The target was the cytochrome c oxidase copper chaperone from saccharomyceta.

Target sequence: MGFLDSIFGGSKEAPKPQTVSSKPADKPKPCCVCKEEKAKRDECMLMNEDGEKACQPIIQEYKKCMKGFGFDV

Starting nanobody, numbered sequentially along its chain: QVQLQESGGGLVQAGGSLRLSCAASGYISSLLFRGWYRQAPGKEREFVAAIFPDGRAYYADSVKGRFTISRDNAKNTVYLQMNSLKPEDTAVYYCAARDKRYGSGHYWGQGTQVTVSS

All structures and binding effects described here were predicted by computation, not measured in a laboratory.

## Mutant 1: p.Arg98Glu+p.Tyr102Val

In the binder's CDR3, Arg98 touched target Met45, hydrogen-bonded to the backbone of Asn48 and Glu49, and paired with Glu52. Binder Tyr102 hydrogen-bonded to target Arg41 and lay against Met45 and Ile59. Following both substitutions, predicted binding was weaker. No reliable pose emerged; plausibly, glutamate repelled target Glu52 and valine lacked tyrosine's reach.

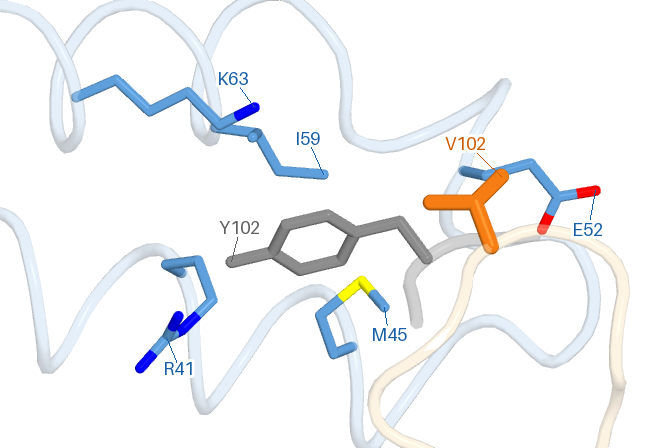
p.Tyr102Val overlaid on the parent's pose near target Arg41, Met45 and Ile59, with the old side chain gray, the new one orange and target residues blue. Only one of the repeated predictions is pictured each time, with dashes for its possible hydrogen bonds; the discussion ignores those that don't recur across predictions.

## Mutant 2: p.Phe33Leu+p.Arg56Asn

Binder Phe33 (CDR1) rested on target Leu46, while Arg56 (CDR2) formed a salt bridge with target Asp42 near Lys38 and Arg41. In this variant, the binder's predicted hold was much weaker. The model could not place it confidently, so lost aromatic packing and lost charge both remained possible causes.

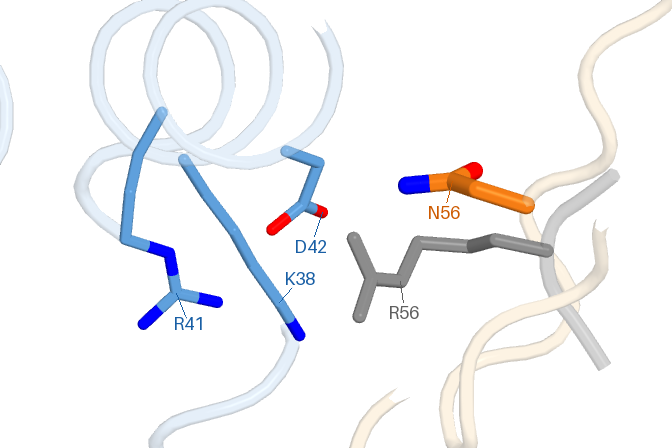
p.Arg56Asn beside target Lys38, Arg41 and Asp42.

## Mutant 3: p.Phe52Gln+p.Tyr58Asn

Both CDR2 rings covered target Asp42 and Leu46; Tyr58 also touched Glu43 and hydrogen-bonded to Asp42. Once the amides were introduced, the predicted interaction weakened sharply. The pose was uncertain, but smaller polar groups probably covered the target's leucine poorly.

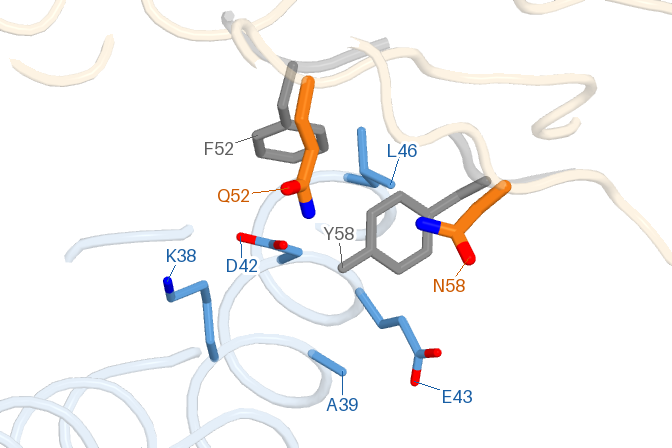
p.Phe52Gln+p.Tyr58Asn overlaid on the parent's pose near target Asp42, Glu43 and Leu46.

## Mutant 4: p.Leu32Phe+p.Phe33Leu

This pair swapped two CDR1 neighbours: Leu32, which grazed target Arg41 and Met45, and Phe33, which met Leu46. The predicted affinity trailed far behind that of the parent sequence, with no dependable pose. Sharing p.Phe33Leu with mutant 2 suggested that this ring mattered, although neither mutant isolated it.

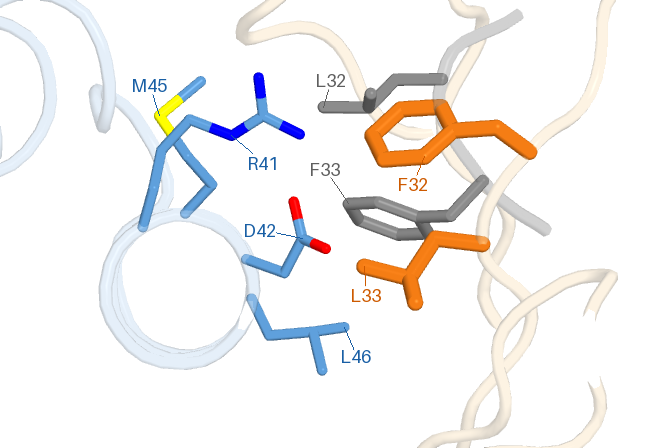
p.Leu32Phe+p.Phe33Leu near target Arg41, Met45 and Leu46.

## Mutant 5: p.Phe52Asn+p.His106Lys

Binder Phe52 lay over target Asp42 and Leu46, and His106 (CDR3) against target Glu49. Following these substitutions, the binder was predicted to bind more weakly. Its position was unresolved; any attraction between lysine and target Glu49 apparently failed to offset the missing rings.

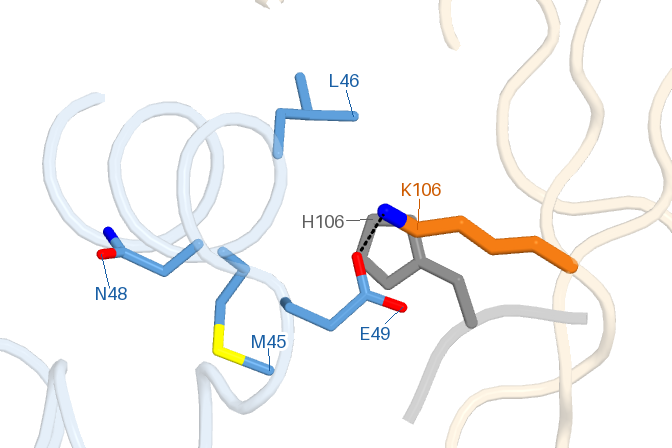
p.His106Lys near target Asn48 and Glu49.

## Mutant 6: p.Tyr102Leu+p.Ser104Phe

Binder Tyr102 contacted target Arg41, Met45 and Ile59, whereas Ser104 only brushed Glu49. In this variant, the modelled hold was weaker, again without a trustworthy pose. Leucine could not supply tyrosine's hydrogen bond, though the added bulk at 104 might also have contributed.

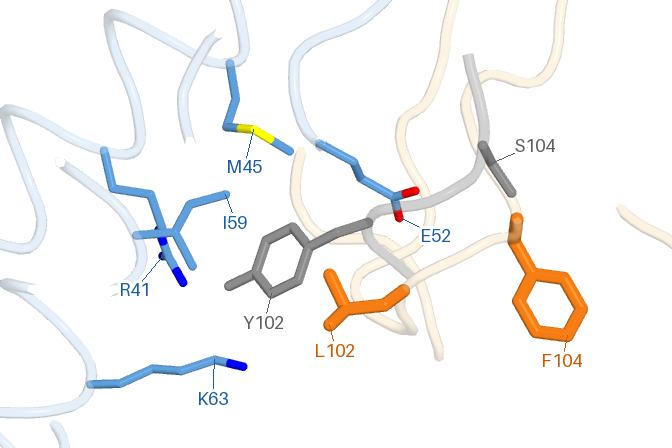
p.Tyr102Leu+p.Ser104Phe near target Arg41, Met45 and Ile59.

## Mutant 7: p.His106Phe

Binder His106 leaned on target Glu49. Once phenylalanine was introduced, the predicted interaction strengthened, and this became the parent sequence. Phe106 kept that contact, while binder Arg98 gained a hydrogen bond to the target's Met45 backbone, and binder Tyr102 and Gly103 engaged target Glu52. The less polar ring may have seated CDR3 better.

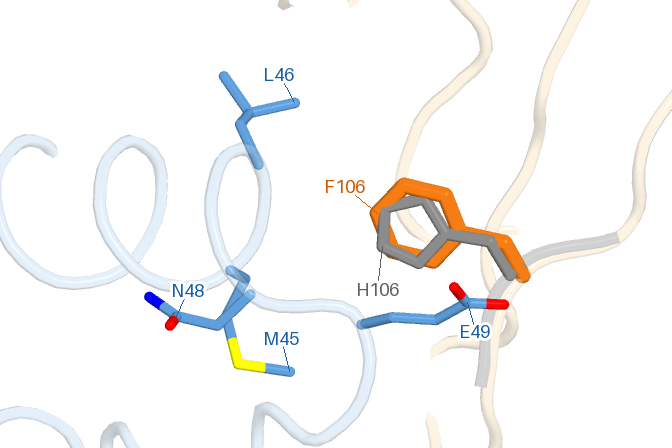
p.His106Phe near target Asn48 and Glu49.

## Mutant 8: p.Leu32Ile+p.Gly105Ser

Binder Leu32 now packed against target Met45, and Gly105 (CDR3) skimmed Glu49. The predicted affinity of this mutant fell well below the parent's. Neither new residue kept steady contact, and binder Arg56, Arg98 and Tyr102 lost packing on target Lys38, Met45 and Lys63, respectively. Why such modest changes cost so much was unclear.

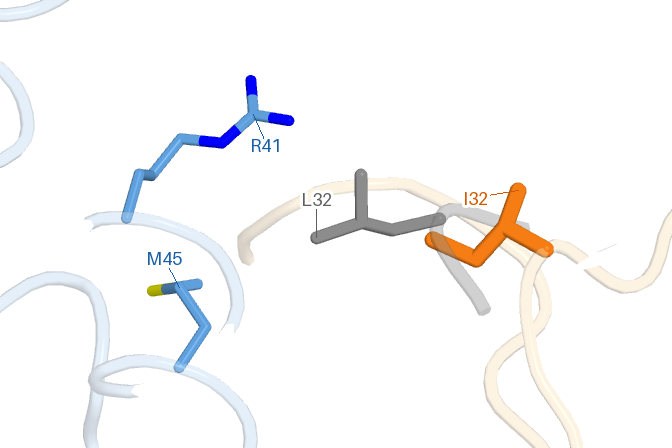
p.Leu32Ile beside target Arg41 and Met45.

## Mutant 9: p.Gly103Leu+p.Ser104Arg

In CDR3, the Gly103 backbone hydrogen-bonded to target Glu52, and Ser104 hardly reached Glu49. Following both substitutions, predicted binding was stronger, and both were carried forward. Leu103 packed against target Glu52 and Ile59, with backbone-to-backbone hydrogen bonds to Gly51 and Glu52. Arg104 lay along target Glu52, and binder Gly105 bonded to the target's Glu49 backbone. This closer fit to an acidic stretch probably outweighed binder Tyr102 losing its contacts with target Arg41, Met45 and Glu52.

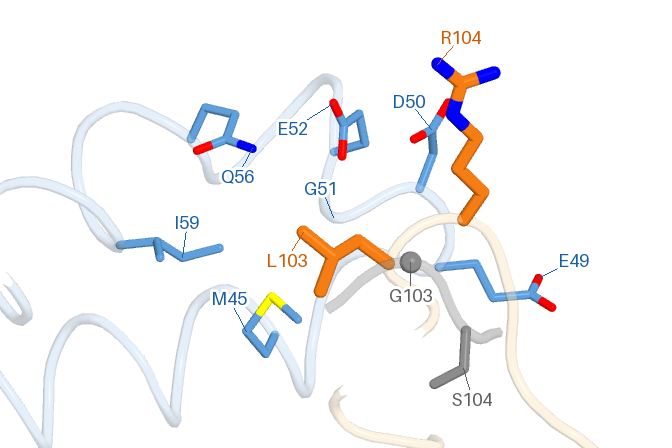
p.Gly103Leu+p.Ser104Arg near target Glu49, Gly51, Glu52 and Ile59.

## Mutant 10: p.Phe33Tyr+p.Leu103Asn

Binder Phe33 met target Leu46, and Leu103 held Gly51, Glu52 and Ile59. In this variant, the predicted hold was far weaker. Tyr33 still touched target Leu46, but Asn103 only grazed Glu52. Binder Tyr102 recovered its contacts, while Tyr58 lost its hydrogen bond to target Asp42. Either the added hydroxyl or the missing leucine could have unsettled the interface.

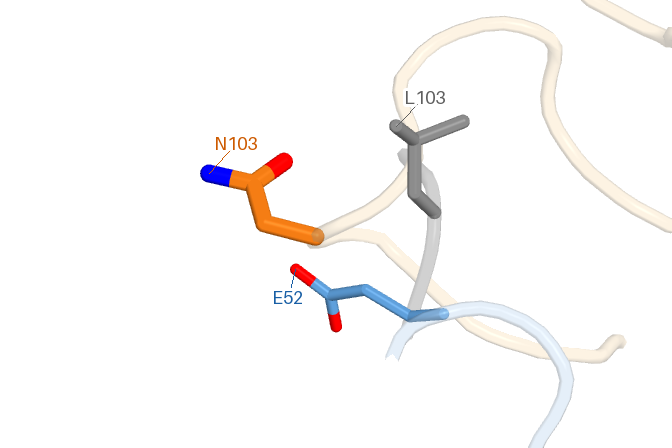
p.Leu103Asn near target Glu52, with the parent overlaid on the new pose.

## Mutant 11: p.Pro53Asp

Binder Pro53 (CDR2) had no steady target contact. Once aspartate was introduced, the predicted interaction persisted essentially unaltered, and the substitution was not kept. Asp53 also stayed clear of the target, which probably explained the tolerance, although binder Leu32 slipped off target Met45.

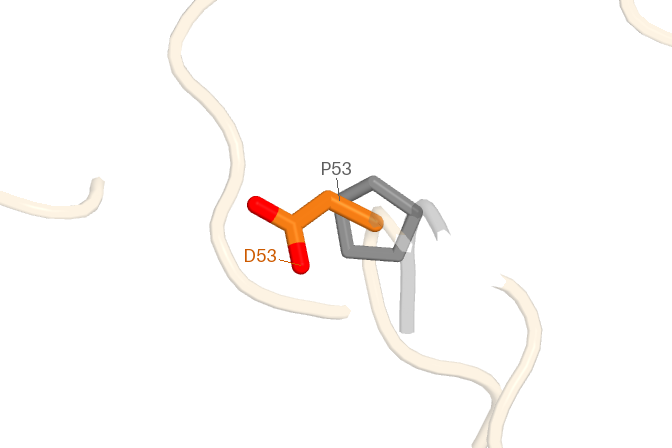
p.Pro53Asp, with the parent overlaid on the new pose and no target residue nearby.

## Mutant 12: p.Arg56Asp+p.Arg101Tyr

Binder Arg56 paired with target Asp42 but sat near the positive Lys38 and Arg41; Arg101 (CDR3) made no lasting contact. The predicted affinity of this pair exceeded the parent's, making it the new parent sequence. Asp56 formed salt bridges with target Lys12 and Lys38, despite lying near Asp42, and binder Asp54 also paired with Lys38. Tyr101 remained out of contact. Better charge matching was the likeliest explanation, though the charge reversal was never tested alone.

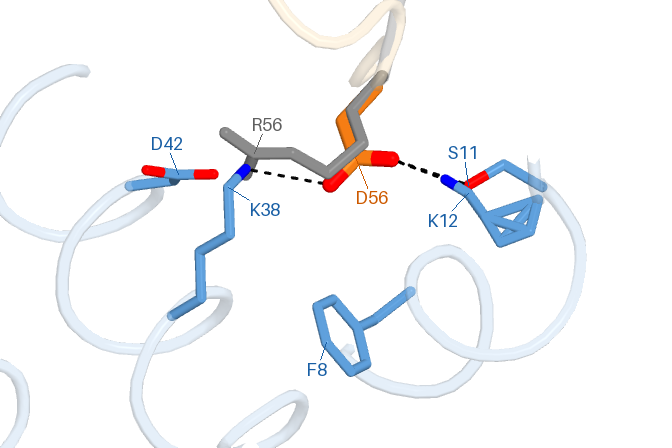
p.Arg56Asp near target Lys12, Lys38 and Asp42, with the parent overlaid on the new pose.

## Mutant 13: p.Arg34Thr+p.Pro53Asp

Neither Arg34 (CDR1) nor Pro53 touched the target consistently. Following their replacement, the binder was predicted to bind more strongly, and both substitutions joined the parent sequence. Neither new residue made steady contact, so contacts did not explain the gain. The neutrality of p.Pro53Asp in an earlier background hinted at a role for p.Arg34Thr, without establishing one.

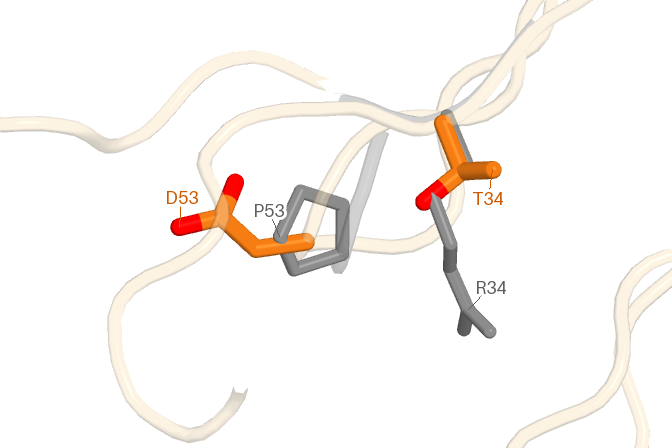
p.Arg34Thr+p.Pro53Asp, with no target residue close enough to draw.

## Mutant 14: p.Leu32Asp

Binder Leu32 rested against target Met45. In the aspartate variant, the predicted hold was about the same, and the parent stood. Asp32 formed a salt bridge with target Arg41 and binder Arg104 formed one with target Asp50, while binder Leu103 exchanged packing on target Ile59 for Gly51. New charge pairs seemingly balanced lost hydrophobic contact.

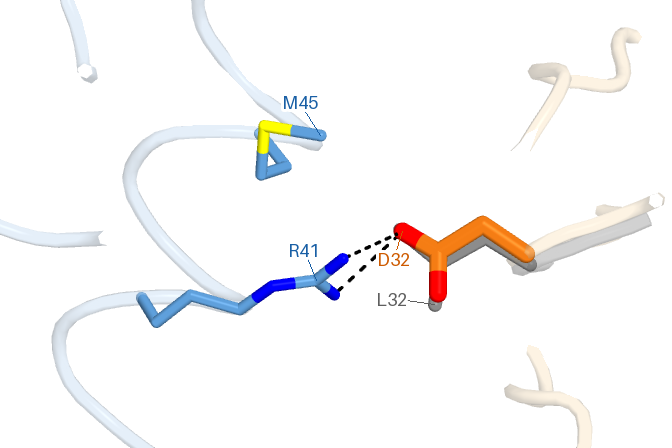
p.Leu32Asp beside target Arg41 and Met45.

## Mutant 15: p.Phe52Glu+p.Leu103Asn

Binder Phe52 covered target Asp42 and Leu46, while Leu103 engaged Gly51, Glu52 and Ile59. Once both were replaced, the predicted interaction weakened greatly. The pose shifted: binder Glu52 paired with target Lys38 and Arg41 but approached Asp42, Asn103 scarcely touched the target, and binder Gly105 and Trp108 lost contacts with target Glu49. Removing two hydrophobic supports probably loosened the fit.

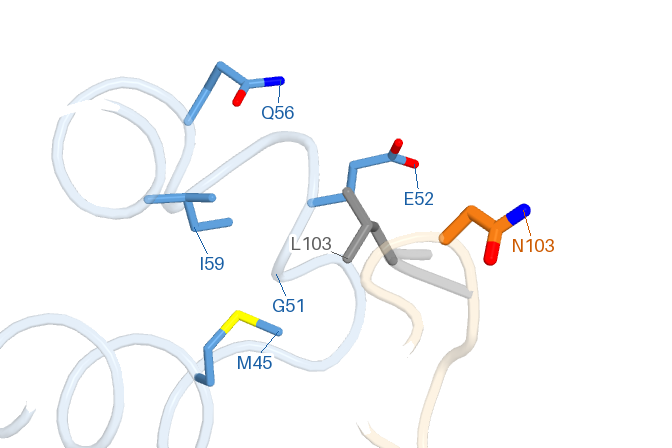
p.Leu103Asn near target Gly51, Glu52 and Ile59.

## Mutant 16: p.Phe52Glu

Here the binder's ring over target Asp42 and Leu46 was replaced alone. The predicted affinity trailed the parent's by a wide margin. Glutamate again bridged to target Lys38 and Arg41, close to the like-charged Asp42, and binder Leu103 left target Ile59. Salt bridges apparently could not replace the cover over Leu46, consistent with every other polar replacement at binder position 52.

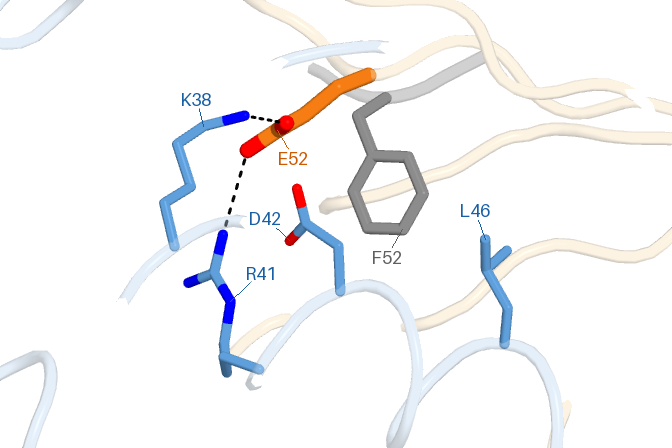
p.Phe52Glu among target Lys38, Arg41, Asp42 and Leu46.

## Mutant 17: p.Ala57Leu+p.Gly105Gln

Binder Ala57 (CDR2) had no regular contact, whereas Gly105 bonded backbone-to-backbone with target Glu49. Following these substitutions, predicted binding was about as strong as before, and neither was retained. Neither new residue touched the target steadily. In a shifted pose, binder Leu103 lost its backbone bonds and its contact with target Ile59, but joined Phe33 in packing against target Met45, which may have compensated.

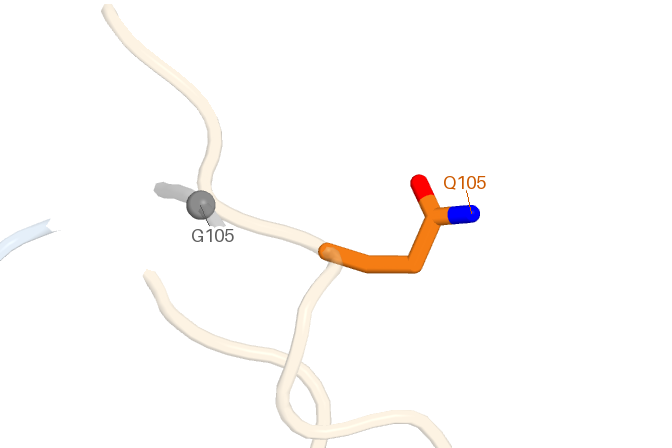
p.Gly105Gln, with the parent overlaid on the new pose and no target residue nearby.

## Mutant 18: p.Asp54Gln+p.Leu103Arg

Binder Asp54 (CDR2) paired with target Lys38, and Leu103 held Gly51, Glu52 and Ile59. In this variant, the predicted hold was weaker, so the parent was kept. Gln54 offered target Lys38 only a hydrogen bond, and Arg103 merely brushed target Glu52. The pose moved, bringing binder Tyr102 back into contact but costing backbone bonds from Arg98 and Gly105. Both substitutions plausibly contributed.

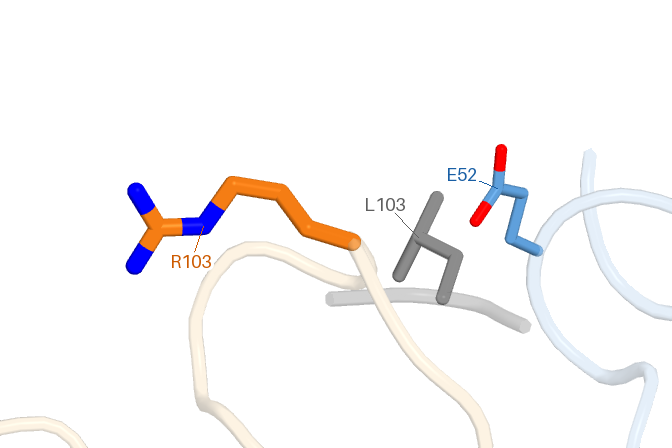
p.Leu103Arg near target Glu52, with the parent overlaid on the new pose.

## The resulting design

The best design was mutant 13, carrying p.Arg34Thr+p.Pro53Asp+p.Arg56Asp+p.Arg101Tyr+p.Gly103Leu+p.Ser104Arg+p.His106Phe. It was predicted to bind far more strongly than the starting nanobody, with a confidently modelled interface.

Final sequence: QVQLQESGGGLVQAGGSLRLSCAASGYISSLLFTGWYRQAPGKEREFVAAIFDDGDAYYADSVKGRFTISRDNAKNTVYLQMNSLKPEDTAVYYCAARDKYYLRGFYWGQGTQVTVSS

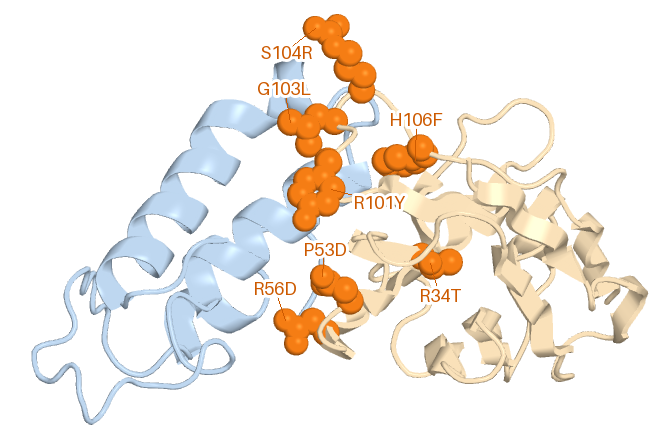
The final complex, with the target pale blue, the binder pale orange and side chains differing from the start as orange spheres.

## What the predictions favored

The predictions favored a largely aromatic cradle around target Leu46, built from binder Phe33, Phe47, Ala50, Phe52 and Tyr58. Binder Tyr37 added a hydrogen bond to that leucine's backbone, and Tyr58 one to target Asp42. Beside the cradle, acidic residues at binder positions 54 and 56 suited target Lys38.

In CDR3, the favored arrangement had Arg98 bonding to the backbone of target Met45, Asn48 and Glu49, leucine at 103 against target Glu52 and Ile59, and arginine at 104 along Glu52. Phenylalanine at 106 and framework Trp108 met target Glu49. Binder position 32 accepted either leucine against target Met45 or aspartate against Arg41.

The clearest thing to avoid was trading binder Phe52 for a polar residue, even one offering salt bridges. The predictions also disfavored replacing Phe33, Tyr58 or Arg98, or putting a polar side chain at 103, although those changes were only tested in pairs.